# Designing a minibinder against a cyanobacterial DUF2294 protein

The target is a DUF2294 domain-containing protein from unclassified Cyanobacteriota, possibly just one domain of it.

Target sequence: MDTNEVELSRSQIPAFPTREQLESTLSRHVQSLYASLLGQQPDDTTCQLLDTRLAFFLENAITQPERLLFESDRKELAQQVRSSLDEILQPRLQALIEAMVNVSVCDLLTSAQLETRRISIIAILAERPKTNNSPNQQID

Starting binder: SYEEYIEEFFEILEKLGLDEDSLVKVFGNMNYILENPEFDEDEARERLKNLFKALFEAVDAKYGDEDDDEEAKELRERLKELFEEFDEEEAQ

Predicted structure:
Amino acid sequence: MDTNEVELSRSQIPAFPTREQLESTLSRHVQSLYASLLGQQPDDTTCQLLDTRLAFFLENAITQPERLLFESDRKELAQQVRSSLDEILQPRLQALIEAMVNVSVCDLLTSAQLETRRISIIAILAERPKTNNSPNQQID
Amino acid sequence: SYEEYIEEFFEILEKLGLDEDSLVKVFGNMNYILENPEFDEDEARERLKNLFKALFEAVDAKYGDEDDDEEAKELRERLKELFEEFDEEEAQ
Repeated sequence: MDTNEVELSRSQIPAFPTREQLESTLSRHVQSLYASLLGQQPDDTTCQLLDTRLAFFLENAITQPERLLFESDRKELAQQVRSSLDEILQPRLQALIEAMVNVSVCDLLTSAQLETRRISIIAILAERPKTNNSPNQQID
Repeated sequence: SYEEYIEEFFEILEKLGLDEDSLVKVFGNMNYILENPEFDEDEARERLKNLFKALFEAVDAKYGDEDDDEEAKELRERLKELFEEFDEEEAQ
């Protein structure tokens, strides 16, 4: 009688996410990080995983204070502020990505365009994240 | 104007070194003020008060409570001057 109840607890290994689920989760968390830390929620945040590379694109992600400085002929200070914000964000972005993909981040590249209010982020991963394979992978 | 206060705050922040603790404390309030000043002026004024508090605290964190440093004296004096201007406008 008791033997059957013991067997009910075996194998609780969670399934891995699909690539699309992982991309969606990463996009949501990166957007939330920018909103909570800087008060500027991007209009759109997308993420694409290709092999060992993650690419994030954030629209309307430049903060209002940065824009004020840029438009007020304090462009050098605006760039200094952006650099400081990127230094603050980089360890948080790395930790967030590593937590979601379960592999190390080898390199993290951020670029901001103040005039167009866009940010791009490229993460280079040490290896491919584990994902559930899509049937589309078998179509050749 | 709110923009003028925020520009002055950045001059102070630049002298403090644009450090993480200072920037994190101020950016949400500044972003709100610059985006929404007409929408809710009471909230914008409250956030401006929070910015003054954060900047006084940042100066204290960098230089300590005792005013032994000439740069610290200058920054506190500038903040007091700006706060007095803000307080006079609020009384109108």

All structures and binding changes here are computed predictions, not measurements.

## The face toward the target's Pro65 and Leu77

Round 1. As a result of Leu18Ala and Phe27Trp, predicted affinity drops. Binder Trp27 keeps the phenylalanine's contacts, reaches target Glu66 and hydrogen-bonds to target Thr63. Ala18, however, gives up the leucine's packing on target Gln80 and Val81. Either substitution could be responsible.

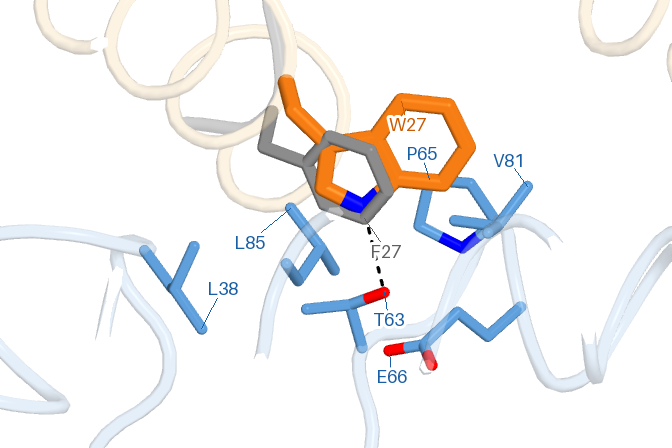
Phe27Trp near target Thr63, Pro65 and Leu85, with the old side chain gray, the new one orange and target residues blue. These views use one predicted model apiece and draw its polar contacts as dashes; the text counts only contacts that most of the models share.

Round 2. For the Glu14Ile and Leu34Gln variant, predicted affinity declines sharply, and no reliable complex emerges. Isoleucine cannot replace binder Glu14's salt bridge to target Arg74, while glutamine puts a polar group where Leu34 lies against target Gln64, Pro65 and Leu68. Both are plausible costs.

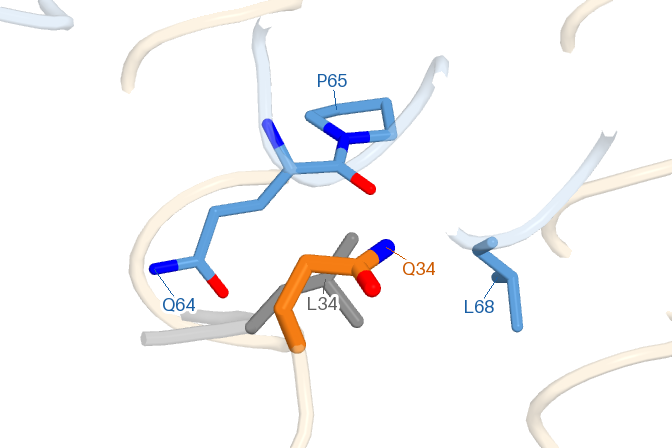
Leu34Gln beside target Gln64, Pro65 and Leu68.

Round 3. Swapping in Phe10Ala is predicted to give a stronger binder, which becomes the working design. On binder helix 1, Phe10 touches target Pro65, Leu69 and Val81; alanine keeps Leu69 and picks up Leu77. Binder Ile6 now reaches Pro65, and Leu23 reaches Val81. The ring may simply be too bulky for the helices to settle well.

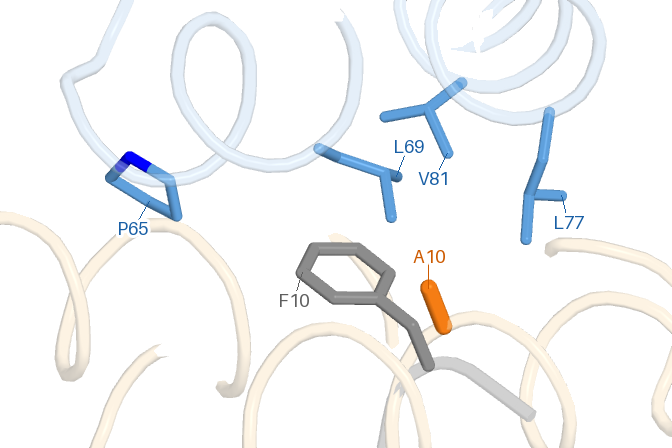
Phe10Ala among target Pro65, Leu69, Leu77 and Val81.

Round 4. When Glu14His and Glu35Gln are applied, binding is expected to weaken greatly. Binder His14 leaves target Arg74 and Leu77 for Gln80 and a hydrogen bond to Ser84. Gln35, on helix 2, trades a salt bridge with target Arg117 for a hydrogen bond to Gln40. The lost charge pairs may matter, but their effects cannot be separated.

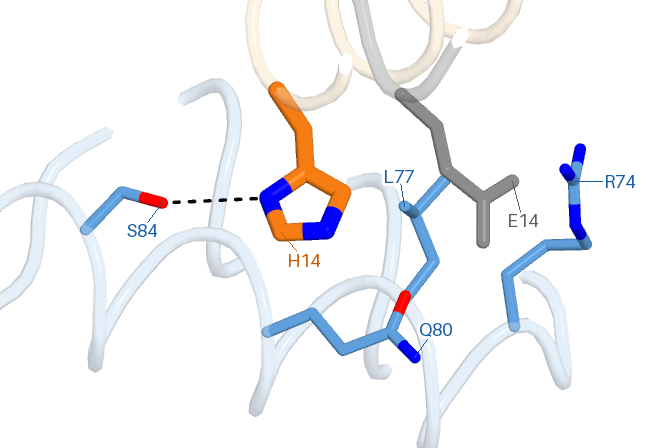
Glu14His with target Arg74, Leu77, Gln80 and Ser84.

Round 5. Under Ala10Asp, the predicted interaction is strongly disfavoured, with no dependable pose. Binder Ala10 sits against target Leu69 and Leu77, where a carboxylate would shed water and get little in return. Together with round 3, this suggests the site suits something small and nonpolar.

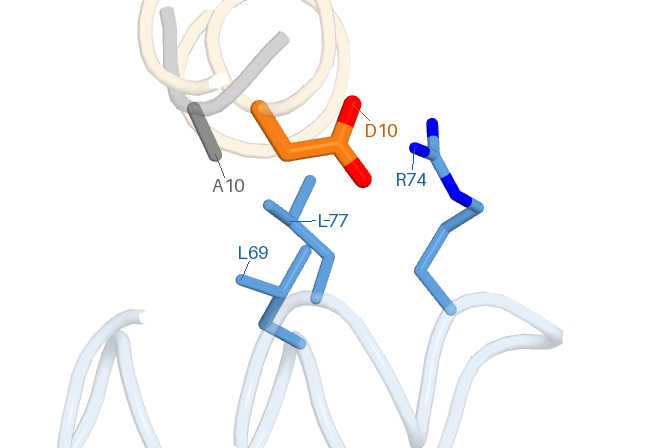
Ala10Asp laid onto the earlier pose, near target Leu69, Arg74 and Leu77.

## Helix 2 along the target's Thr63 to Glu66

Round 6. The predicted consequence of Met30Phe and Asn31Glu is much weaker binding, and the placement becomes uncertain. Binder Met30 rests on target Pro65, while Asn31 hydrogen-bonds to target Gln40 and the Gln64 backbone. Glutamate lacks asparagine's donor group, and a rigid phenyl ring may fit less easily than methionine.

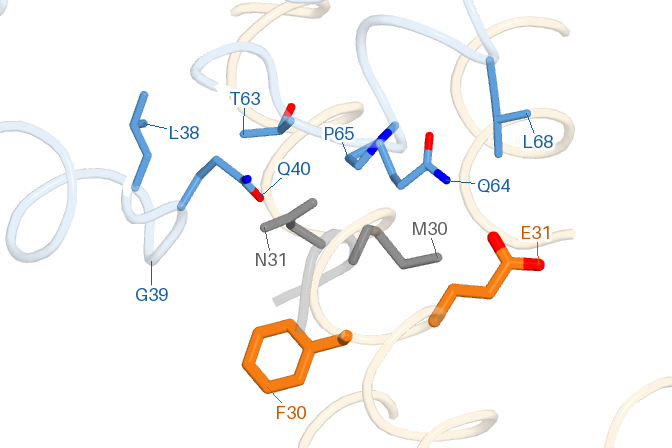
Met30Phe and Asn31Glu laid onto the earlier pose, near target Gln40, Gln64 and Pro65.

Round 7. With Phe27Tyr and Asn31Leu, much of the predicted affinity is lost, along with any convincing pose. Tyrosine adds a hydroxyl to the binder ring that meets target Pro65, Glu66 and Val81. Leucine cannot make Asn31's hydrogen bonds.

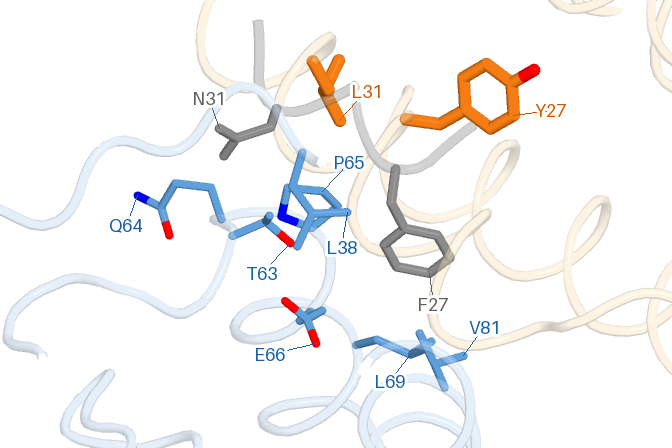
Phe27Tyr and Asn31Leu laid onto the earlier pose, near target Gln64, Pro65 and Val81.

Round 8. For Ile6Leu with Asn31Ile, computed affinity falls steeply, again without a settled complex. Binder Ile6 touches target Pro65 and Leu69, and leucine changes only its shape. Losing the Asn31 amide is the common thread of rounds 6 to 8, making it a likely culprit, although it is never replaced alone.

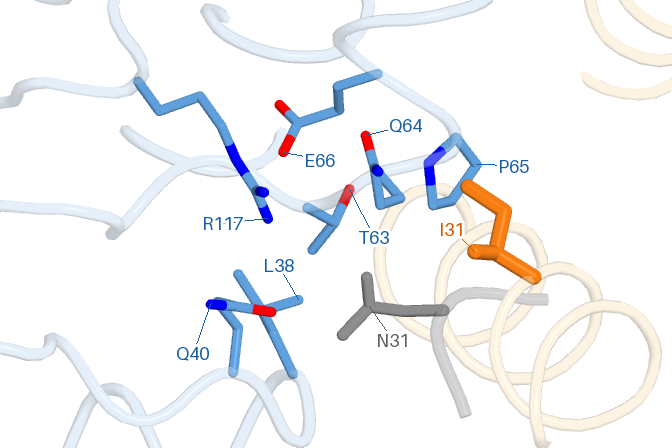
Asn31Ile laid onto the earlier pose, near target Gln40, Thr63 and Gln64.

Round 9. Swapping in Phe27Leu should leave a far weaker binder. Leucine keeps target Pro65 and finds Leu85, but loses Glu66 and Val81. Since this substitution comes alone, it suggests that hydrophobicity is not enough at binder position 27 and that a flat ring fits better.

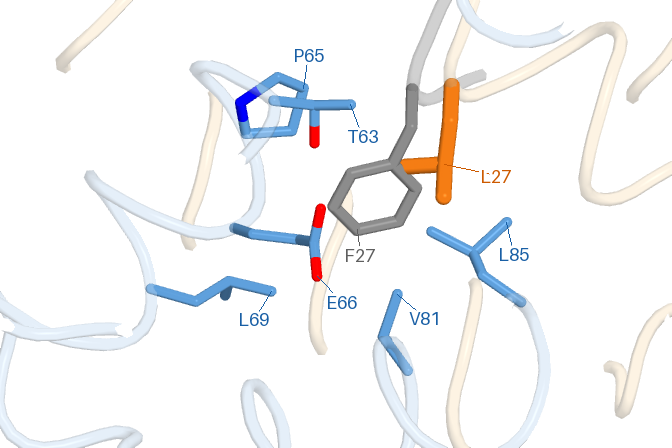
Phe27Leu with target Pro65, Glu66, Val81 and Leu85.

## Around the rim of the interface

Round 10. When Val24Tyr and Gly28Ala are applied, predicted binding weakens drastically, and the binder has no clear position. Its Val24 lies against target Leu37, and Gly28 just grazes Leu38. Both replacements add bulk, so crowding is a reasonable guess.

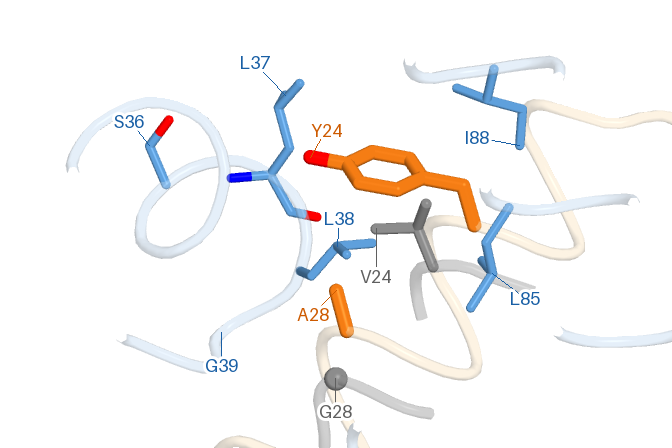
Val24Tyr and Gly28Ala near target Leu37, Leu38 and Ile88.

Round 11. Under Glu35Leu, the modelled interaction is heavily disfavoured. Binder Leu35 still touches target Gln64, but the salt bridge to Arg117 is gone. A purely hydrocarbon side chain probably sits poorly in these polar surroundings.

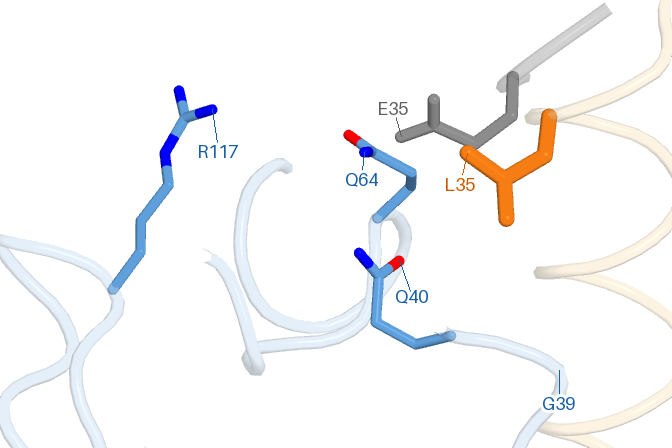
Glu35Leu beside target Gln40, Gln64 and Arg117.

Round 12. Glu11Lys and Leu18Ile together bring a large predicted loss of binding and no trustworthy pose. Binder Glu11 pairs with target Arg74, which should repel lysine. Isoleucine also reshapes the binder loop residue that rests on target Gln80 and Ser84, so charge may not be the whole story.

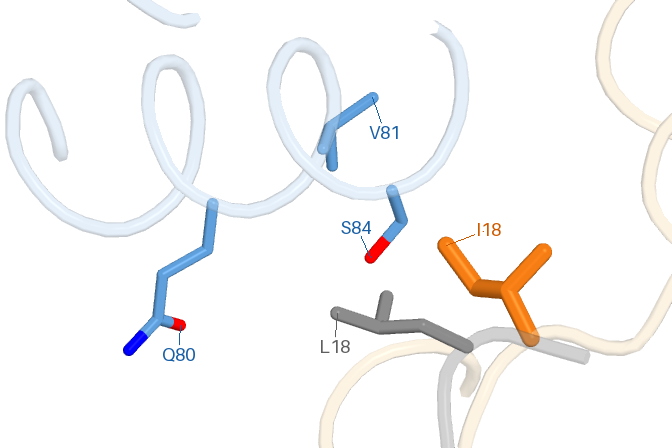
Leu18Ile laid onto the earlier pose, near target Gln80, Val81 and Ser84.

Round 13. As a result of Leu34Met and Glu35Tyr, predicted affinity plunges, and the docking is unresolved. Methionine is more flexible than binder Leu34, which covers target Gln64, Pro65 and Leu68. Tyrosine removes the charge facing target Arg117. Neither can be singled out.

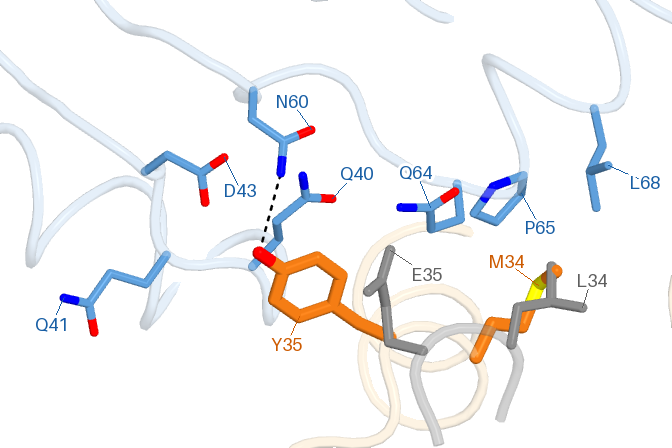
Leu34Met and Glu35Tyr near target Gln64, Pro65 and Leu68.

Round 14. For the Phe27His and Glu35Trp variant, expected affinity declines a great deal. Binder His27 hydrogen-bonds to target Thr63 and contacts Pro65 and Leu85, leaving Glu66 and Val81. Trp35 keeps target Gln64 but loses Arg117. Given round 11, a hydrophobic residue at 35 could account for the drop, leaving histidine's effect open.

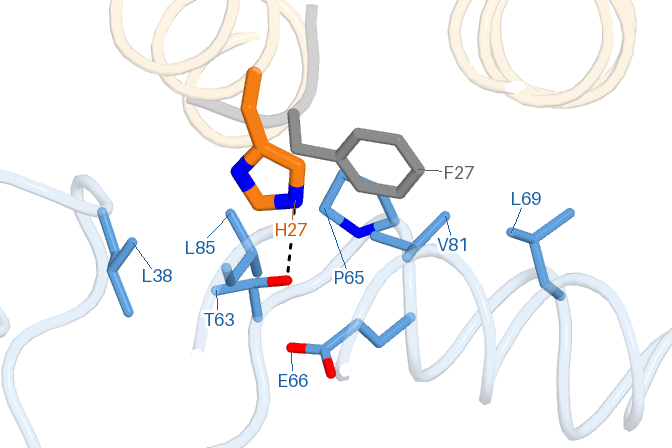
Phe27His with target Thr63, Pro65, Val81 and Leu85.

Round 15. Swapping in Leu18Ile alone is predicted to make a much weaker binder. This binder loop residue shifts from target Gln80 and Ser84 to Ser84 and Ile88, and binder Glu20 loses Ile88. The contacts hardly explain so large a change, though branching near the backbone may strain the loop. Round 12's decline therefore cannot be pinned on the lysine.

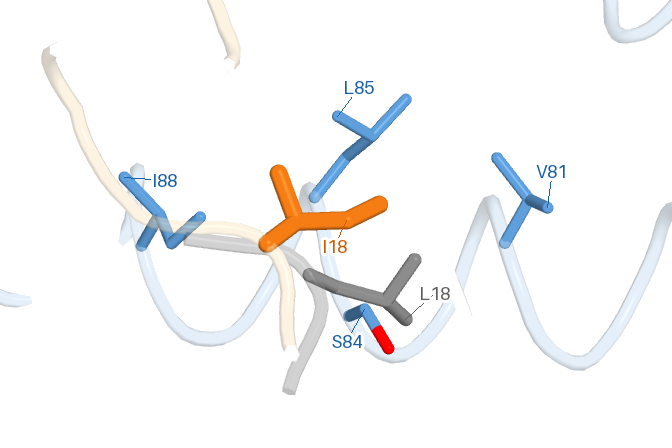
Leu18Ile near target Ser84, Leu85 and Ile88, with the old binder laid onto the new pose.

## The length of helix 2

Round 16. When Phe27Met and Leu34Lys are applied, predicted binding weakens severely, with no credible arrangement of the two chains. Methionine removes the binder's ring beside target Pro65, as leucine does in round 9. Lysine brings a charge to the largely nonpolar patch around target Leu68.

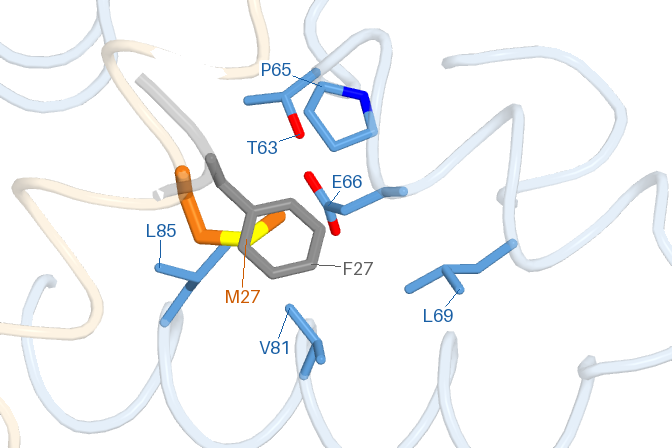
Phe27Met with target Pro65, Glu66 and Val81.

Round 17. Under Leu23Phe and Phe27His, the predicted interaction is favoured, and this pair joins Ala10 in the working design. Binder Phe23 keeps target Ser84 and Leu85 and exchanges Val81 for Ile88. His27 moves off Glu66 and Val81, hydrogen-bonds to Thr63, and lies against Pro65 and Leu85.

The larger ring at 23 may complement the smaller, polar one at 27, but neither is tested alone. A Thr63 hydrogen bond also appears in rounds 1 and 14, so it does not guarantee a gain.

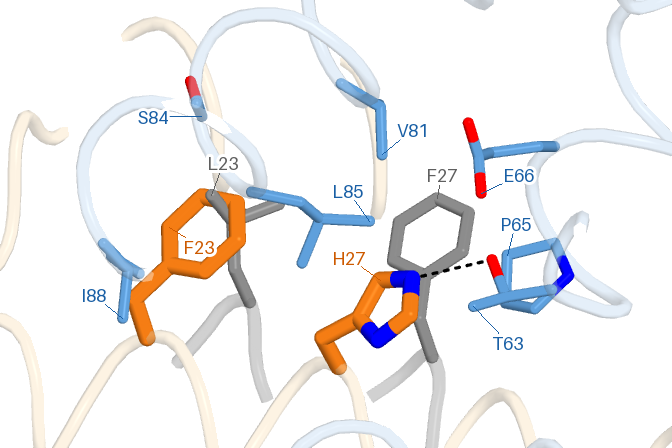
Leu23Phe and Phe27His with target Thr63, Pro65, Leu85 and Ile88.

Round 18. The predicted consequence of Glu35Lys is essentially preserved binding, so the working design keeps its glutamate. Binder Glu35 now only brushes target Gly39 and Gln64, with no Arg117 salt bridge to lose. Lysine touches Gln64 and hydrogen-bonds to the Gly39 backbone without evident benefit. What a position tolerates probably depends on the current pose.

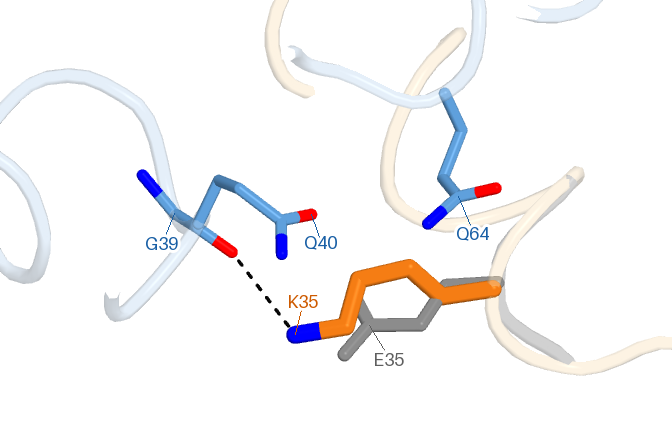
Glu35Lys beside target Gly39, Gln40 and Gln64.

## What this target wants

The best design carries Phe10Ala, Leu23Phe and Phe27His. It has a confidently modelled interface and is predicted to bind far better than the start.

Final binder: SYEEYIEEFAEILEKLGLDEDSFVKVHGNMNYILENPEFDEDEARERLKNLFKALFEAVDAKYGDEDDDEEAKELRERLKELFEEFDEEEAQ

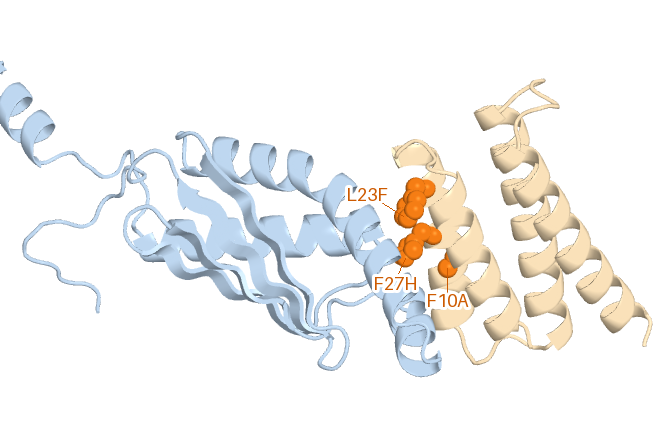
The final complex, with the target pale blue, the binder pale orange and side chains that differ from the start as orange spheres.

On binder helix 1, the predictions favor a small nonpolar residue at position 10, against target Leu69, over either phenylalanine or aspartate. Binder Glu7, Glu8 and Glu11 pair with target Arg74, while Glu14 spans target Leu77, Gln80 and Val81 and hydrogen-bonds to Ser84. In the loop, leucine is preferred to isoleucine at 18, although it has no steady contact in the final model.

On helix 2, they favor Phe23 with His27, covering target Leu85 and Ile88 and hydrogen-bonding to Thr63. Binder Glu20 pairs with target Arg92, Val24 meets Leu37 and Ile88, Asn31 bonds to the Gln64 backbone, and Met30 and Leu34 cover Pro65. Position 35 appears to suit a charged side chain, of either sign in the final setting.

The predictions argue against leucine at binder position 27 or 35. More tentatively, since the evidence comes from paired substitutions, avoid replacing Asn31, adding bulk at 24 and 28, or making 34 polar.